Shaping a minibinder against dTDP-4-dehydrorhamnose 3,5-epimerase

The target epimerase sequence: MGSMRDPPNVVGAKELVAKQSAVNAQGQIKRSPIHDVIFRPTRPVPHEDGHVAEVSRASWPEIGEPIVQVHLTTTLPGRHRAWGLHQQSTDRLFVVSGLVKFAVYDGRLDSPSYGCVNEVTVSEKNPGLLIVPPNLYHGWKNIGVSEAIIINMPSVMYNYEAPDALDLPWDSEAAERIIPYRF

The starting binder sequence: MSVTFADQLKDSLKGMSKKERKKLKKRIKKQAKKSPAFKKRIKRSYKGSDDEDEVIDAMFDLVTR

Folding the sequences together gives this model.
């Protein structure tokens, strides 16, 4: 078990934290801290000319609501975008290319996972579909060395007259107070 | 400093009508009955009673003062 050891004799020793595994002893991804956030791994099928990967299929139970729009967003290396929130729309996010760290925060006051943060790292070498229900703060950072390419397939079409898109700027005093996560 | 559930509730309630506050209180009480983790989180943020309904009532009363 976690026995107490003498701290290492290095500068910054008291700031060190034990690293936590992303998988259990059986190699399985640990359960999502937020009860209704889903990460569905994608299985690419290799061919002699490349590979084929199904990004989304309406019959998958995790999709639920239909896909009514497809957005493409890019993010330059080292940049991040946070914090978005939708009141009606479910996001289905897929990283086409790059190494992207997503963060989702559950600030819903009646949620069994209130106060929890999901952090999911996704790349074209370990692809998957991240499904983010409404009323969850979300954002991402490009932690790779190239421009990240991300597709979002929301459940509600963008309404230019009344967009279902709220923003809590990541560098605001309110975000610092409310969301216990920094990229 | 750490931000408690009670602190977050206080901030959120400031913008709600009396009707909205009542609905949210019912949902929070229902969740506290269903989820031991949620109940524990609520009790950590406000000490004063072992009855979660009383704790939730007290938290809502604090923000309406």
């Amino acid at each position: 078990m976690g026995s107490m050891r003498d701290p290492p004799n290095v500068v910054g020793a008291k700031e060190l934290v034990a690293k936590q595994s992303a998988v259990n002893a059986q190699g399985q991804i640990k359960r999502s801290p937020i009860h209704d956030v889903i990460f569905r791994p994608t299985r690419p099928v290799p061919h002699e000319d490349g590979h084929v990967a199904e990004v989304s299929r309406a019959s998958w139970p995790e999709i639920g609501e239909p896909i009514v729009q497809v957005h493409l967003t890019t993010t330059l290396p080292g940049r991040h975008r946070a914090w978005g929130l939708h009141q009606q729309s479910t996001d289905r996010l897929f990283v086409v290319s790059g190494l992207v760290k997503f963060a989702v925060y559950d600030g819903r006051l009646d949620s069994p996972s209130y106060g929890c943060v999901n952090e999911v790292t996704v790349s074209e070498k370990n692809p998957g579909l991240l499904i983010v229900p409404p009323n969850l703060y979300h954002g991402w950072k490009n932690i790779g060395v190239s421009e990240a390419i991300i597709i979002n397939m929301p459940s509600v079409m963008y309404n230019y007259e009344a967009p279902d898109a709220l923003d809590l700027p990541w560098d605001s005093e309110a975000a610092e107070r409310i969301i216990p996560y920094r990229f | 400093m750490s931000v408690t559930f009670a602190d977050q509730l206080k901030d959120s309630l400031k913008g709600m009508s009396k009707k909205e506050r009542k609905k949210l209180k019912k949902r929070i009480k229902k969740q506290a009955k269903k989820s031991p983790a949620f109940k524990k989180r609520i009790k950590r943020s406000y000490k004063g009673s072992d009855d979660e309904d009383e704790v939730i009532d007290a938290m809502f009363d604090l923000v309406t003062r």

The site consists mainly of a target loop running from L109 to Y114. Beside it lie G115 and C116 on a strand, R177 and I178 in a helix, and P180 in another loop. The binder has 65 residues, so every higher residue number belongs to the target. It initially meets the site with its N-terminal tail and three helices. All structures and effects on binding described here are computed, and none has been measured.

The first trial combines V3Q, R27Y, Q31Y and F38N. Binder V3 rests against target R177, R27 forms a salt bridge with D110, Q31 touches P112, and F38 covers L109 through P112. The variant ranks lower than the starting design, and no reliable binding mode emerges. Giving up both a charge pair and a broad aromatic contact may be the cost.

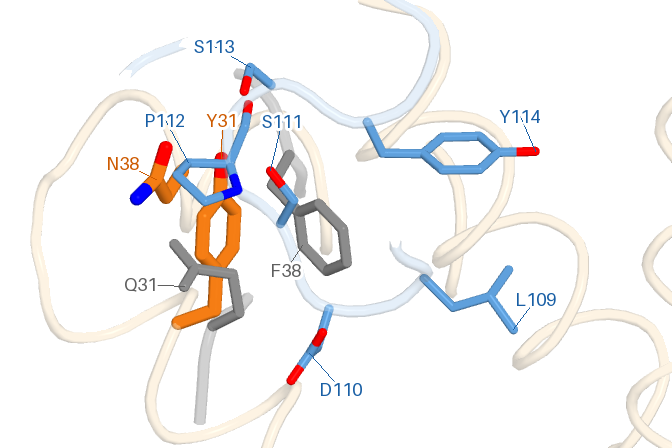
F38N and Q31Y overlaid on the earlier pose near L109 to Y114, with old side chains gray, new ones orange and target residues blue. Each close-up shows one of several predicted models, with close polar atoms joined by dashes; some don't hold up in repeat predictions, and the text doesn't count them.

The next trial makes F5Y and Q8D in helix 1. F5 lies against target L109 and Y114, while Q8 touches Y114 and hydrogen-bonds to the I178 backbone. Computed binding goes up, and this variant becomes the current lead. Y5 keeps the ring contacts and adds a hydrogen bond to the L109 backbone, while D8 trades the I178 bond for one to Y114. Tyrosine plausibly suits a spot where nonpolar surface adjoins an available backbone group, though either mutation could supply the gain.

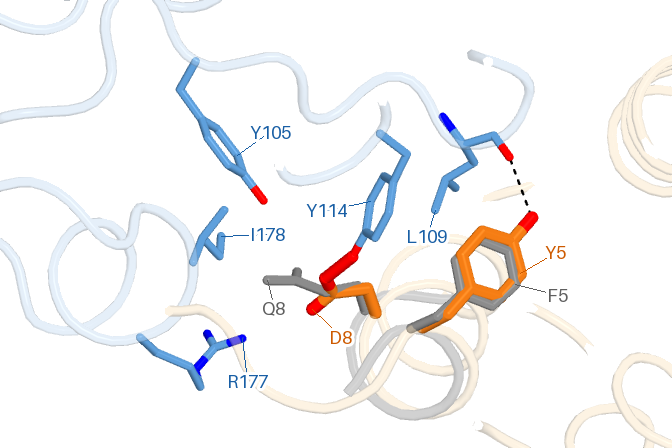
Q8D and F5Y beside target L109, Y114 and I178.

D8V, D11I, S35Y and R41M follow. D8 bonds to target Y114, D11 pairs with R177, S35 grazes P112, and R41 leans on Y114. Predicted affinity decreases sharply, and the binder's placement becomes uncertain. Nonpolar side chains at 8 and 11 cannot reproduce the hydrogen bond or the salt bridge, which may account for part of the loss.

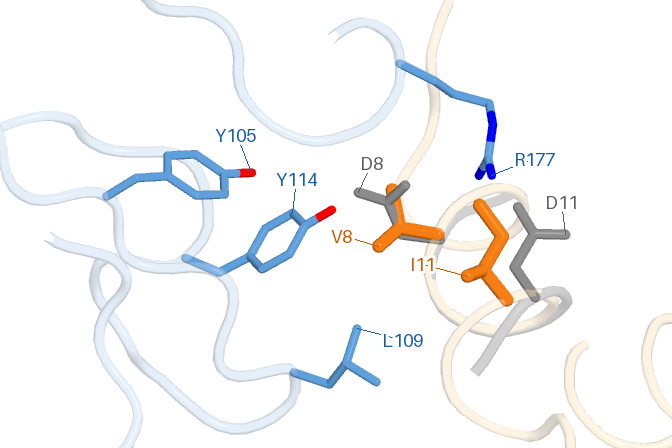
D8V and D11I overlaid on the earlier pose near target Y114 and R177.

L24Q and R41K alter a helix 2 leucine touching target L109 and the helix 3 arginine touching Y114. The pair is predicted to be harmful, leaving no dependable pose. Glutamine is a more polar neighbor for L109, and lysine keeps the charge but lacks arginine's flat guanidinium group. Either difference could matter.

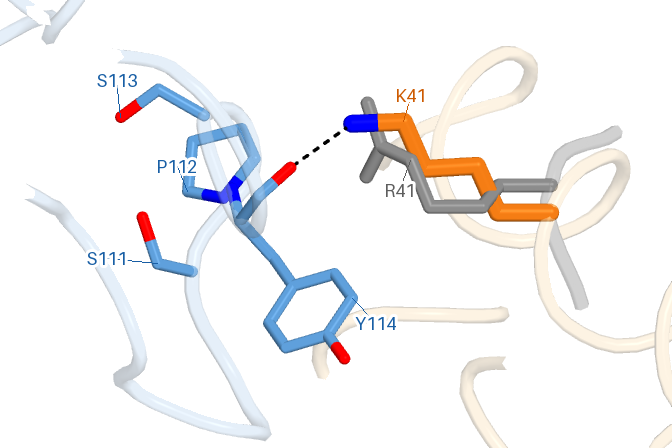
R41K beside target P112 and Y114.

Another trial pairs V3P with Q31T. V3 now only brushes target R177, while Q31 contacts D110 and P112 and hydrogen-bonds to the D110 backbone. The variant ranks higher and takes over as the current lead. Both new residues retain those contacts, and F38 actually withdraws from L109 and D110, so the contacts do not explain the gain. Less flexible residues may hold the same interactions at a smaller entropic cost.

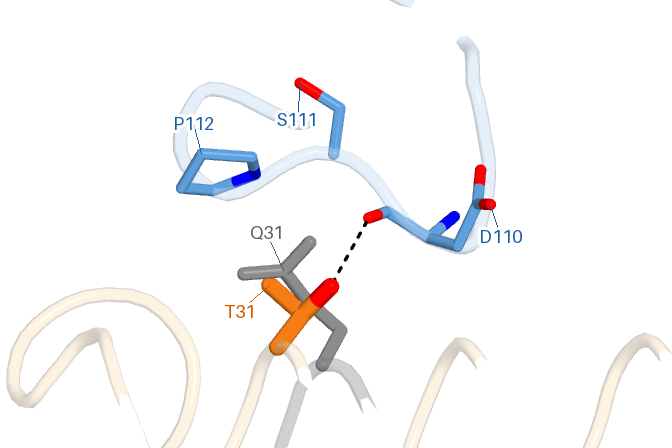
Q31T beside target D110, S111 and P112.

L9V and S12D change two helix 1 residues facing target L109, which L9 meets firmly and S12 lightly. Computed binding goes down steeply, with no trustworthy arrangement of the complex. Valine shortens the nonpolar reach and aspartate brings a charge near the target leucine, both plausible liabilities.

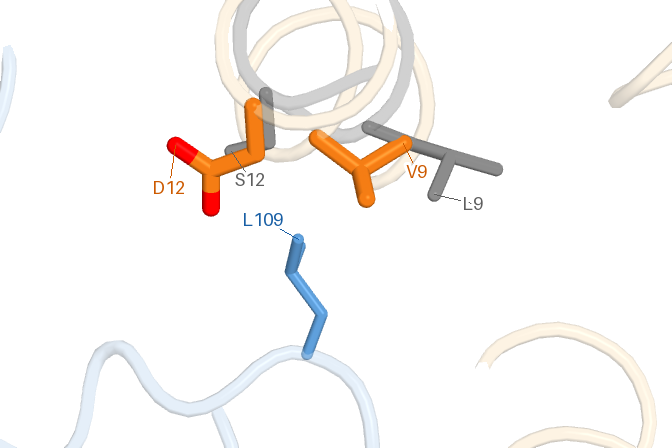
S12D and L9V overlaid on the earlier pose near target L109.

P3A, R27K, I28V and F38E are tried together. P3 skims target R177, R27 and I28 meet D110, the former through a salt bridge, and F38 rests on S111 and P112. The variant ranks far lower and has no well-defined pose. Putting a carboxylate in place of a ring near acidic D110 is one suspect, although the three subtler changes may contribute.

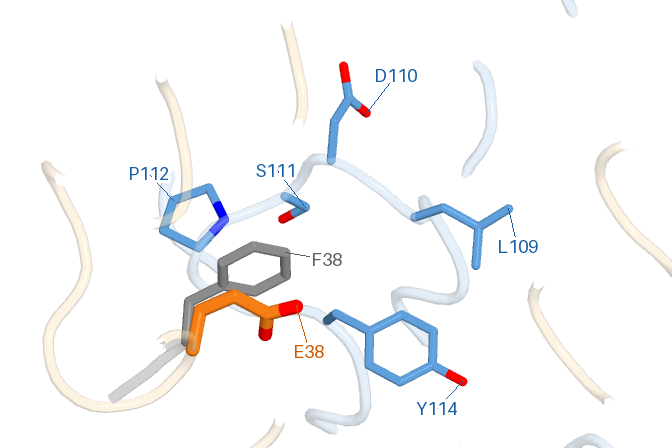
F38E overlaid on the earlier pose near target D110, S111 and P112.

The next combination is M1Q, D8N, F38L and S45A. M1 and S45 have no lasting target contact, D8 bonds to Y114, and F38 lies against S111 and P112. The set is predicted to be harmless but no real help, so the current lead stays. N8 keeps the hydrogen bond, suggesting that it needs no negative charge. L38 touches the loop only lightly, while new contacts of I28 with L109 and T31 with S111 may compensate.

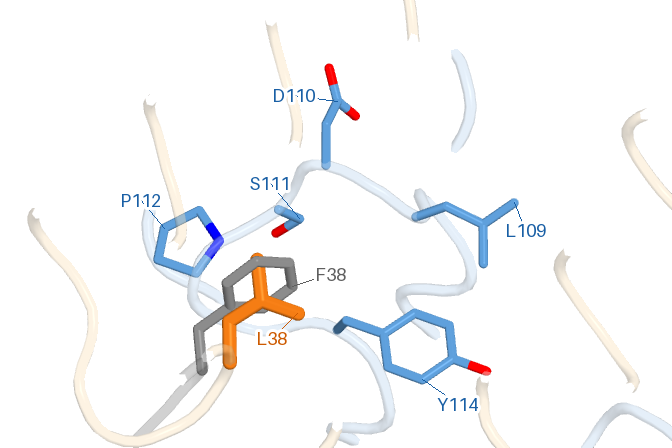
F38L beside target L109, D110, S111 and Y114.

Y5F and D8H revisit the residues that hydrogen-bond to the target L109 backbone and to Y114, respectively. Predicted affinity decreases greatly. H8 still bonds to Y114 and F5 still lies against L109 and Y114, but the backbone bond disappears with the hydroxyl. That points toward Y5 as valuable, although the larger histidine could also be responsible.

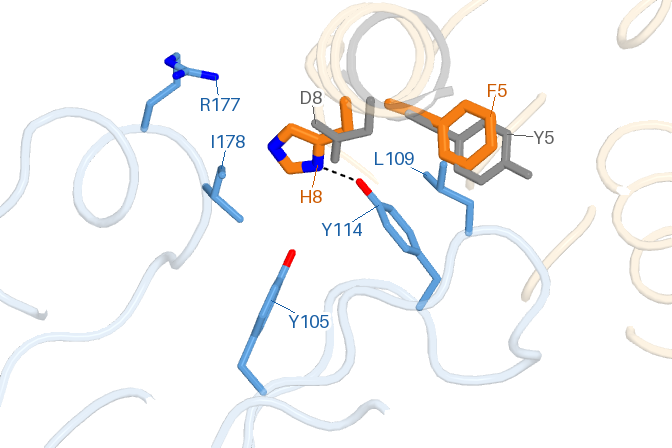
D8H and Y5F beside target L109 and Y114.

D8L is then coupled with F60Y. D8 is a hydrogen-bond partner of target Y114, whereas F60, in helix 4, makes no regular target contact. This variant ranks much lower, and its position on the target is unresolved. A bulky nonpolar residue may fit poorly at 8, or the hydroxyl at 60 may disturb the binder's own fold.

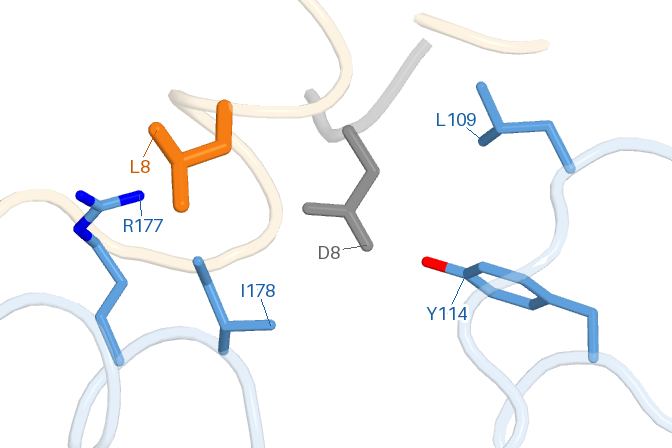
D8L overlaid on the earlier pose near target L109 and Y114.

M1S, T4D, A37N and F38L come next. M1 and A37 make no consistent contact, T4 grazes target Y114, and F38 sits against S111 and P112. The combination is predicted to be helpful and becomes the current lead. N37 hydrogen-bonds to the backbone at P112 and Y114, S35 gains a bond to the P112 backbone, and L38 settles against Y114. In the tail, S1 brushes E176, R177 and P180, P3 meets P180, and D4 stays marginal. Because F38L also appeared in a neutral set, the new backbone bonds are the more attractive explanation, though no mutation is isolated.

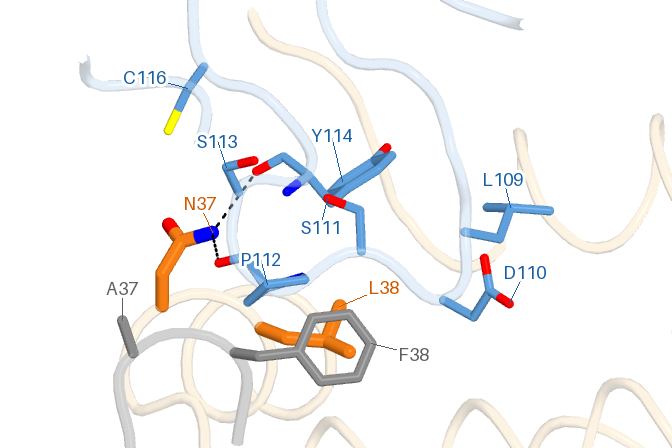
F38L and A37N beside target P112 and Y114.

S12D, R27Q, N37Y and L38Y affect a light contact with target L109, the D110 salt bridge, the backbone bonds at P112 and Y114, and a nonpolar contact with Y114, in that order. Computed binding goes down markedly, and no convincing pose remains. Glutamine cannot supply the charge pair, and adjacent tyrosines may crowd the loop where the compact asparagine fitted.

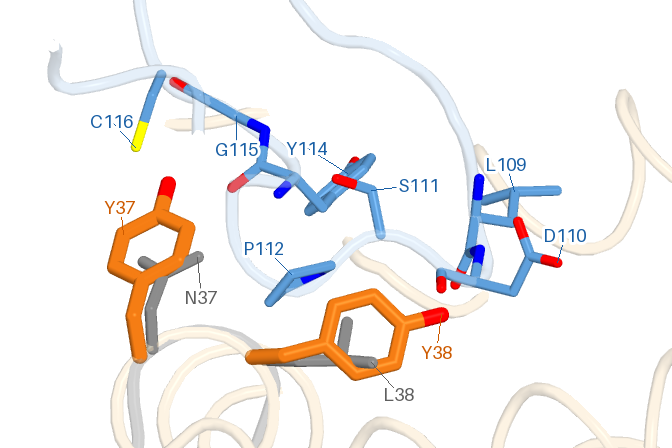
L38Y and N37Y overlaid on the earlier pose near target P112 and Y114.

S2P in the tail and K43D in helix 3 replace residues with no persistent target contact. The pair is predicted to be very harmful. Neither new residue engages the target, so direct contacts offer no explanation. A restricted tail conformation or altered charge on the helix might act indirectly.

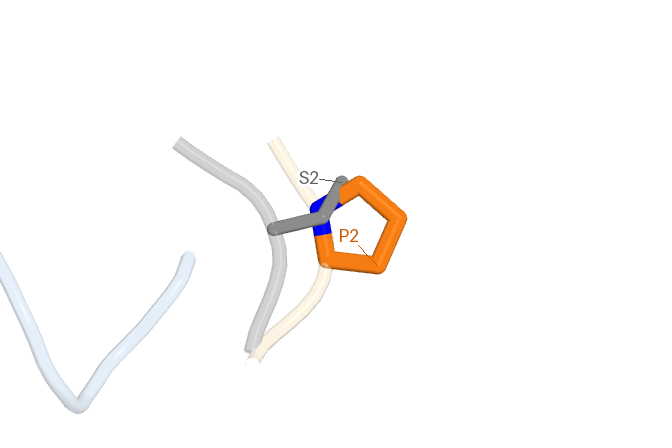
S2P, with no target residue near enough to be drawn.

I28V and T31I both fall in helix 2. I28 contacts target L109 and D110, while T31 spans D110 to P112 and bonds to the D110 backbone. Predicted affinity decreases substantially. V28 hardly reaches its partners, and I31 loses the hydrogen bond and the S111 contact. Elsewhere, L38 leaves Y114 and R41 loses a bond to the G115 backbone. Removing a methyl group and a hydroxyl thus seems to loosen the grip along the loop.

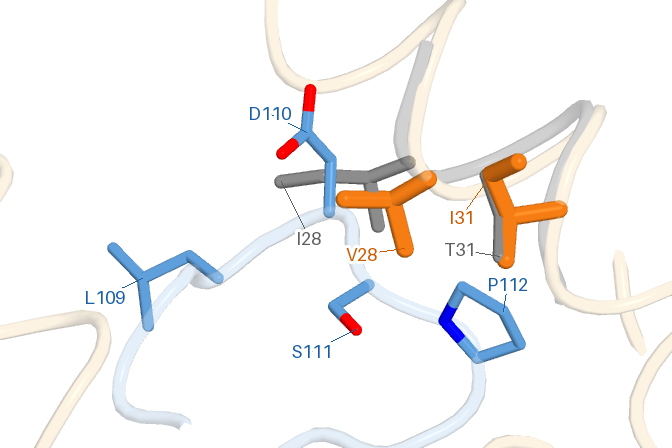
T31I and I28V beside target L109 to P112.

P3F and L24Y introduce rings where P3 meets target P180 and L24 meets D110. The variant ranks far below the current lead. F3 spreads over I178, I179 and P180, and Y24 reaches L109 as well as D110, but R41 again loses its G115 bond. The added bulk may shift the binder, so a wider contact surface need not mean a better fit.

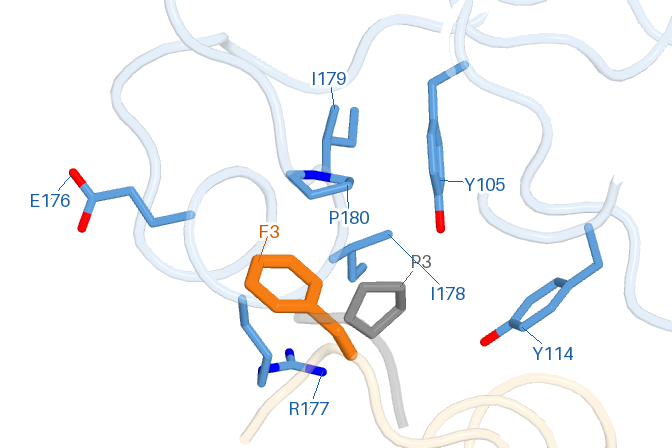
P3F beside target I178, I179 and P180.

P3I and D8A replace the proline against target P180 and the aspartate bonded to Y114. Computed binding goes up, making this the current lead. I3 forms a main-chain hydrogen bond with the R177 backbone, plausibly because isoleucine restores the amide hydrogen that proline lacks. A8 only brushes L109 and Y114, so a hydrogen bond from position 8 is evidently dispensable here. Alanine is small and favors helices, which may also help.

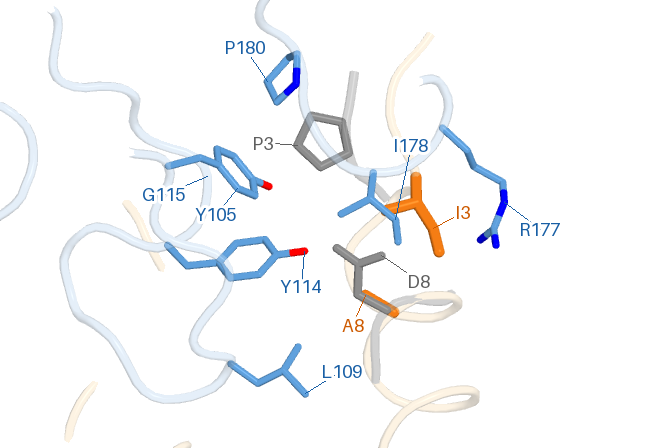
P3I and D8A beside target Y114, R177 and P180.

I3V, Y5F, T31Q and N37G each alter a residue that bonds to the target backbone: I3 at R177, Y5 at L109, T31 at D110, and N37 at P112 and Y114. Predicted affinity decreases heavily, and the pose is left in doubt. Valine and glutamine could in principle keep their bonds, as Q31 did earlier, making the lost hydroxyl at 5 and amide at 37 likelier causes.

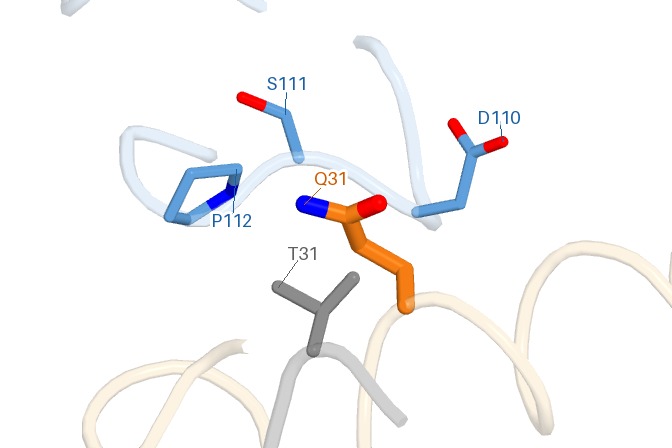
T31Q beside target D110, S111 and P112.

I3P and R41V change the residue bonded to the target R177 backbone and the arginine that lies along Y114 and G115, bonding to the backbone of both. The variant ranks lower. P3 touches I178 but loses the main-chain bond, V41 retains only a Y114 contact, and the salt bridge from D11 to R177 disappears. The binder appears to lose polar anchoring in both parts of the site.

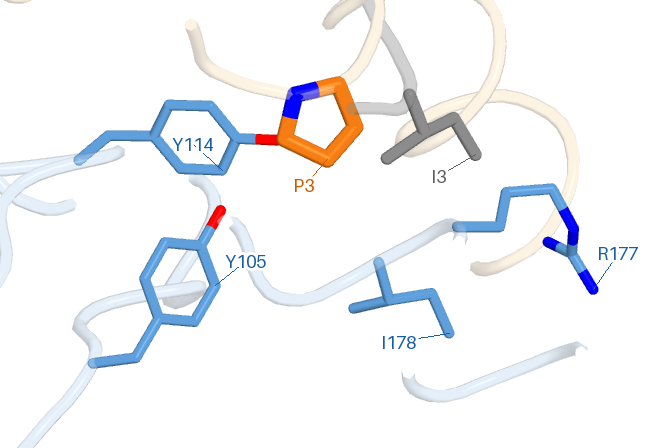
I3P beside target R177 and I178.

The best design overall is the lead produced by P3I and D8A. It carries M1S, V3I, T4D, F5Y, Q8A, Q31T, A37N and F38L, ranks far higher than the start, and has a confidently predicted interface.

Its sequence: SSIDYADALKDSLKGMSKKERKKLKKRIKKTAKKSPNLKKRIKRSYKGSDDEDEVIDAMFDLVTR

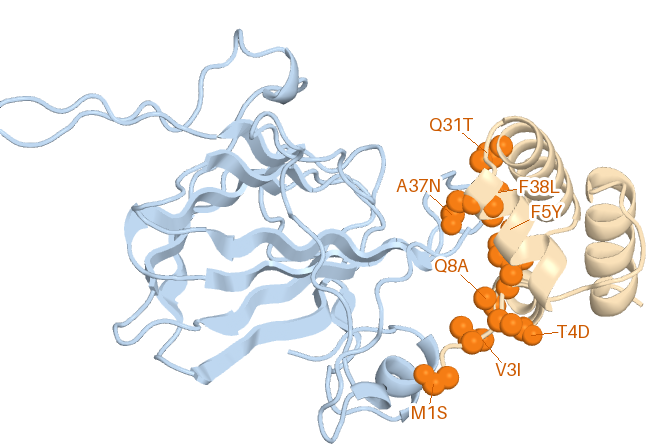
The final complex, with the target pale blue, the binder pale orange and side chains that differ from the start as orange spheres.

The predictions favor a binder that hydrogen-bonds along the backbone of the target's L109 to G115 stretch. Tyrosine at binder position 5 serves L109, threonine at 31 serves D110, serine at 35 and asparagine at 37 serve P112, and N37 and R41 reach Y114, with R41 extending to G115. Complementary charges flank these bonds, with R27 facing target D110 and D11 facing R177. The Y5 ring and aliphatic side chains at 24, 28 and 38 supply close packing around L109, D110 and Y114. In the tail, isoleucine at 3 bonds through its main chain to R177, and S2 rests against P180.

The predictions favor alanine or a compact polar residue at 8 over valine, leucine or histidine. They also argue against removing the hydroxyls at 5 and 31, replacing the salt-bridge partners or R41, shortening L9 or I28, placing acids at 12 or 38, and adding rings at 3, 24 or 37. Since every trial changes several residues, these preferences are inferred from combinations and are less certain for any single position.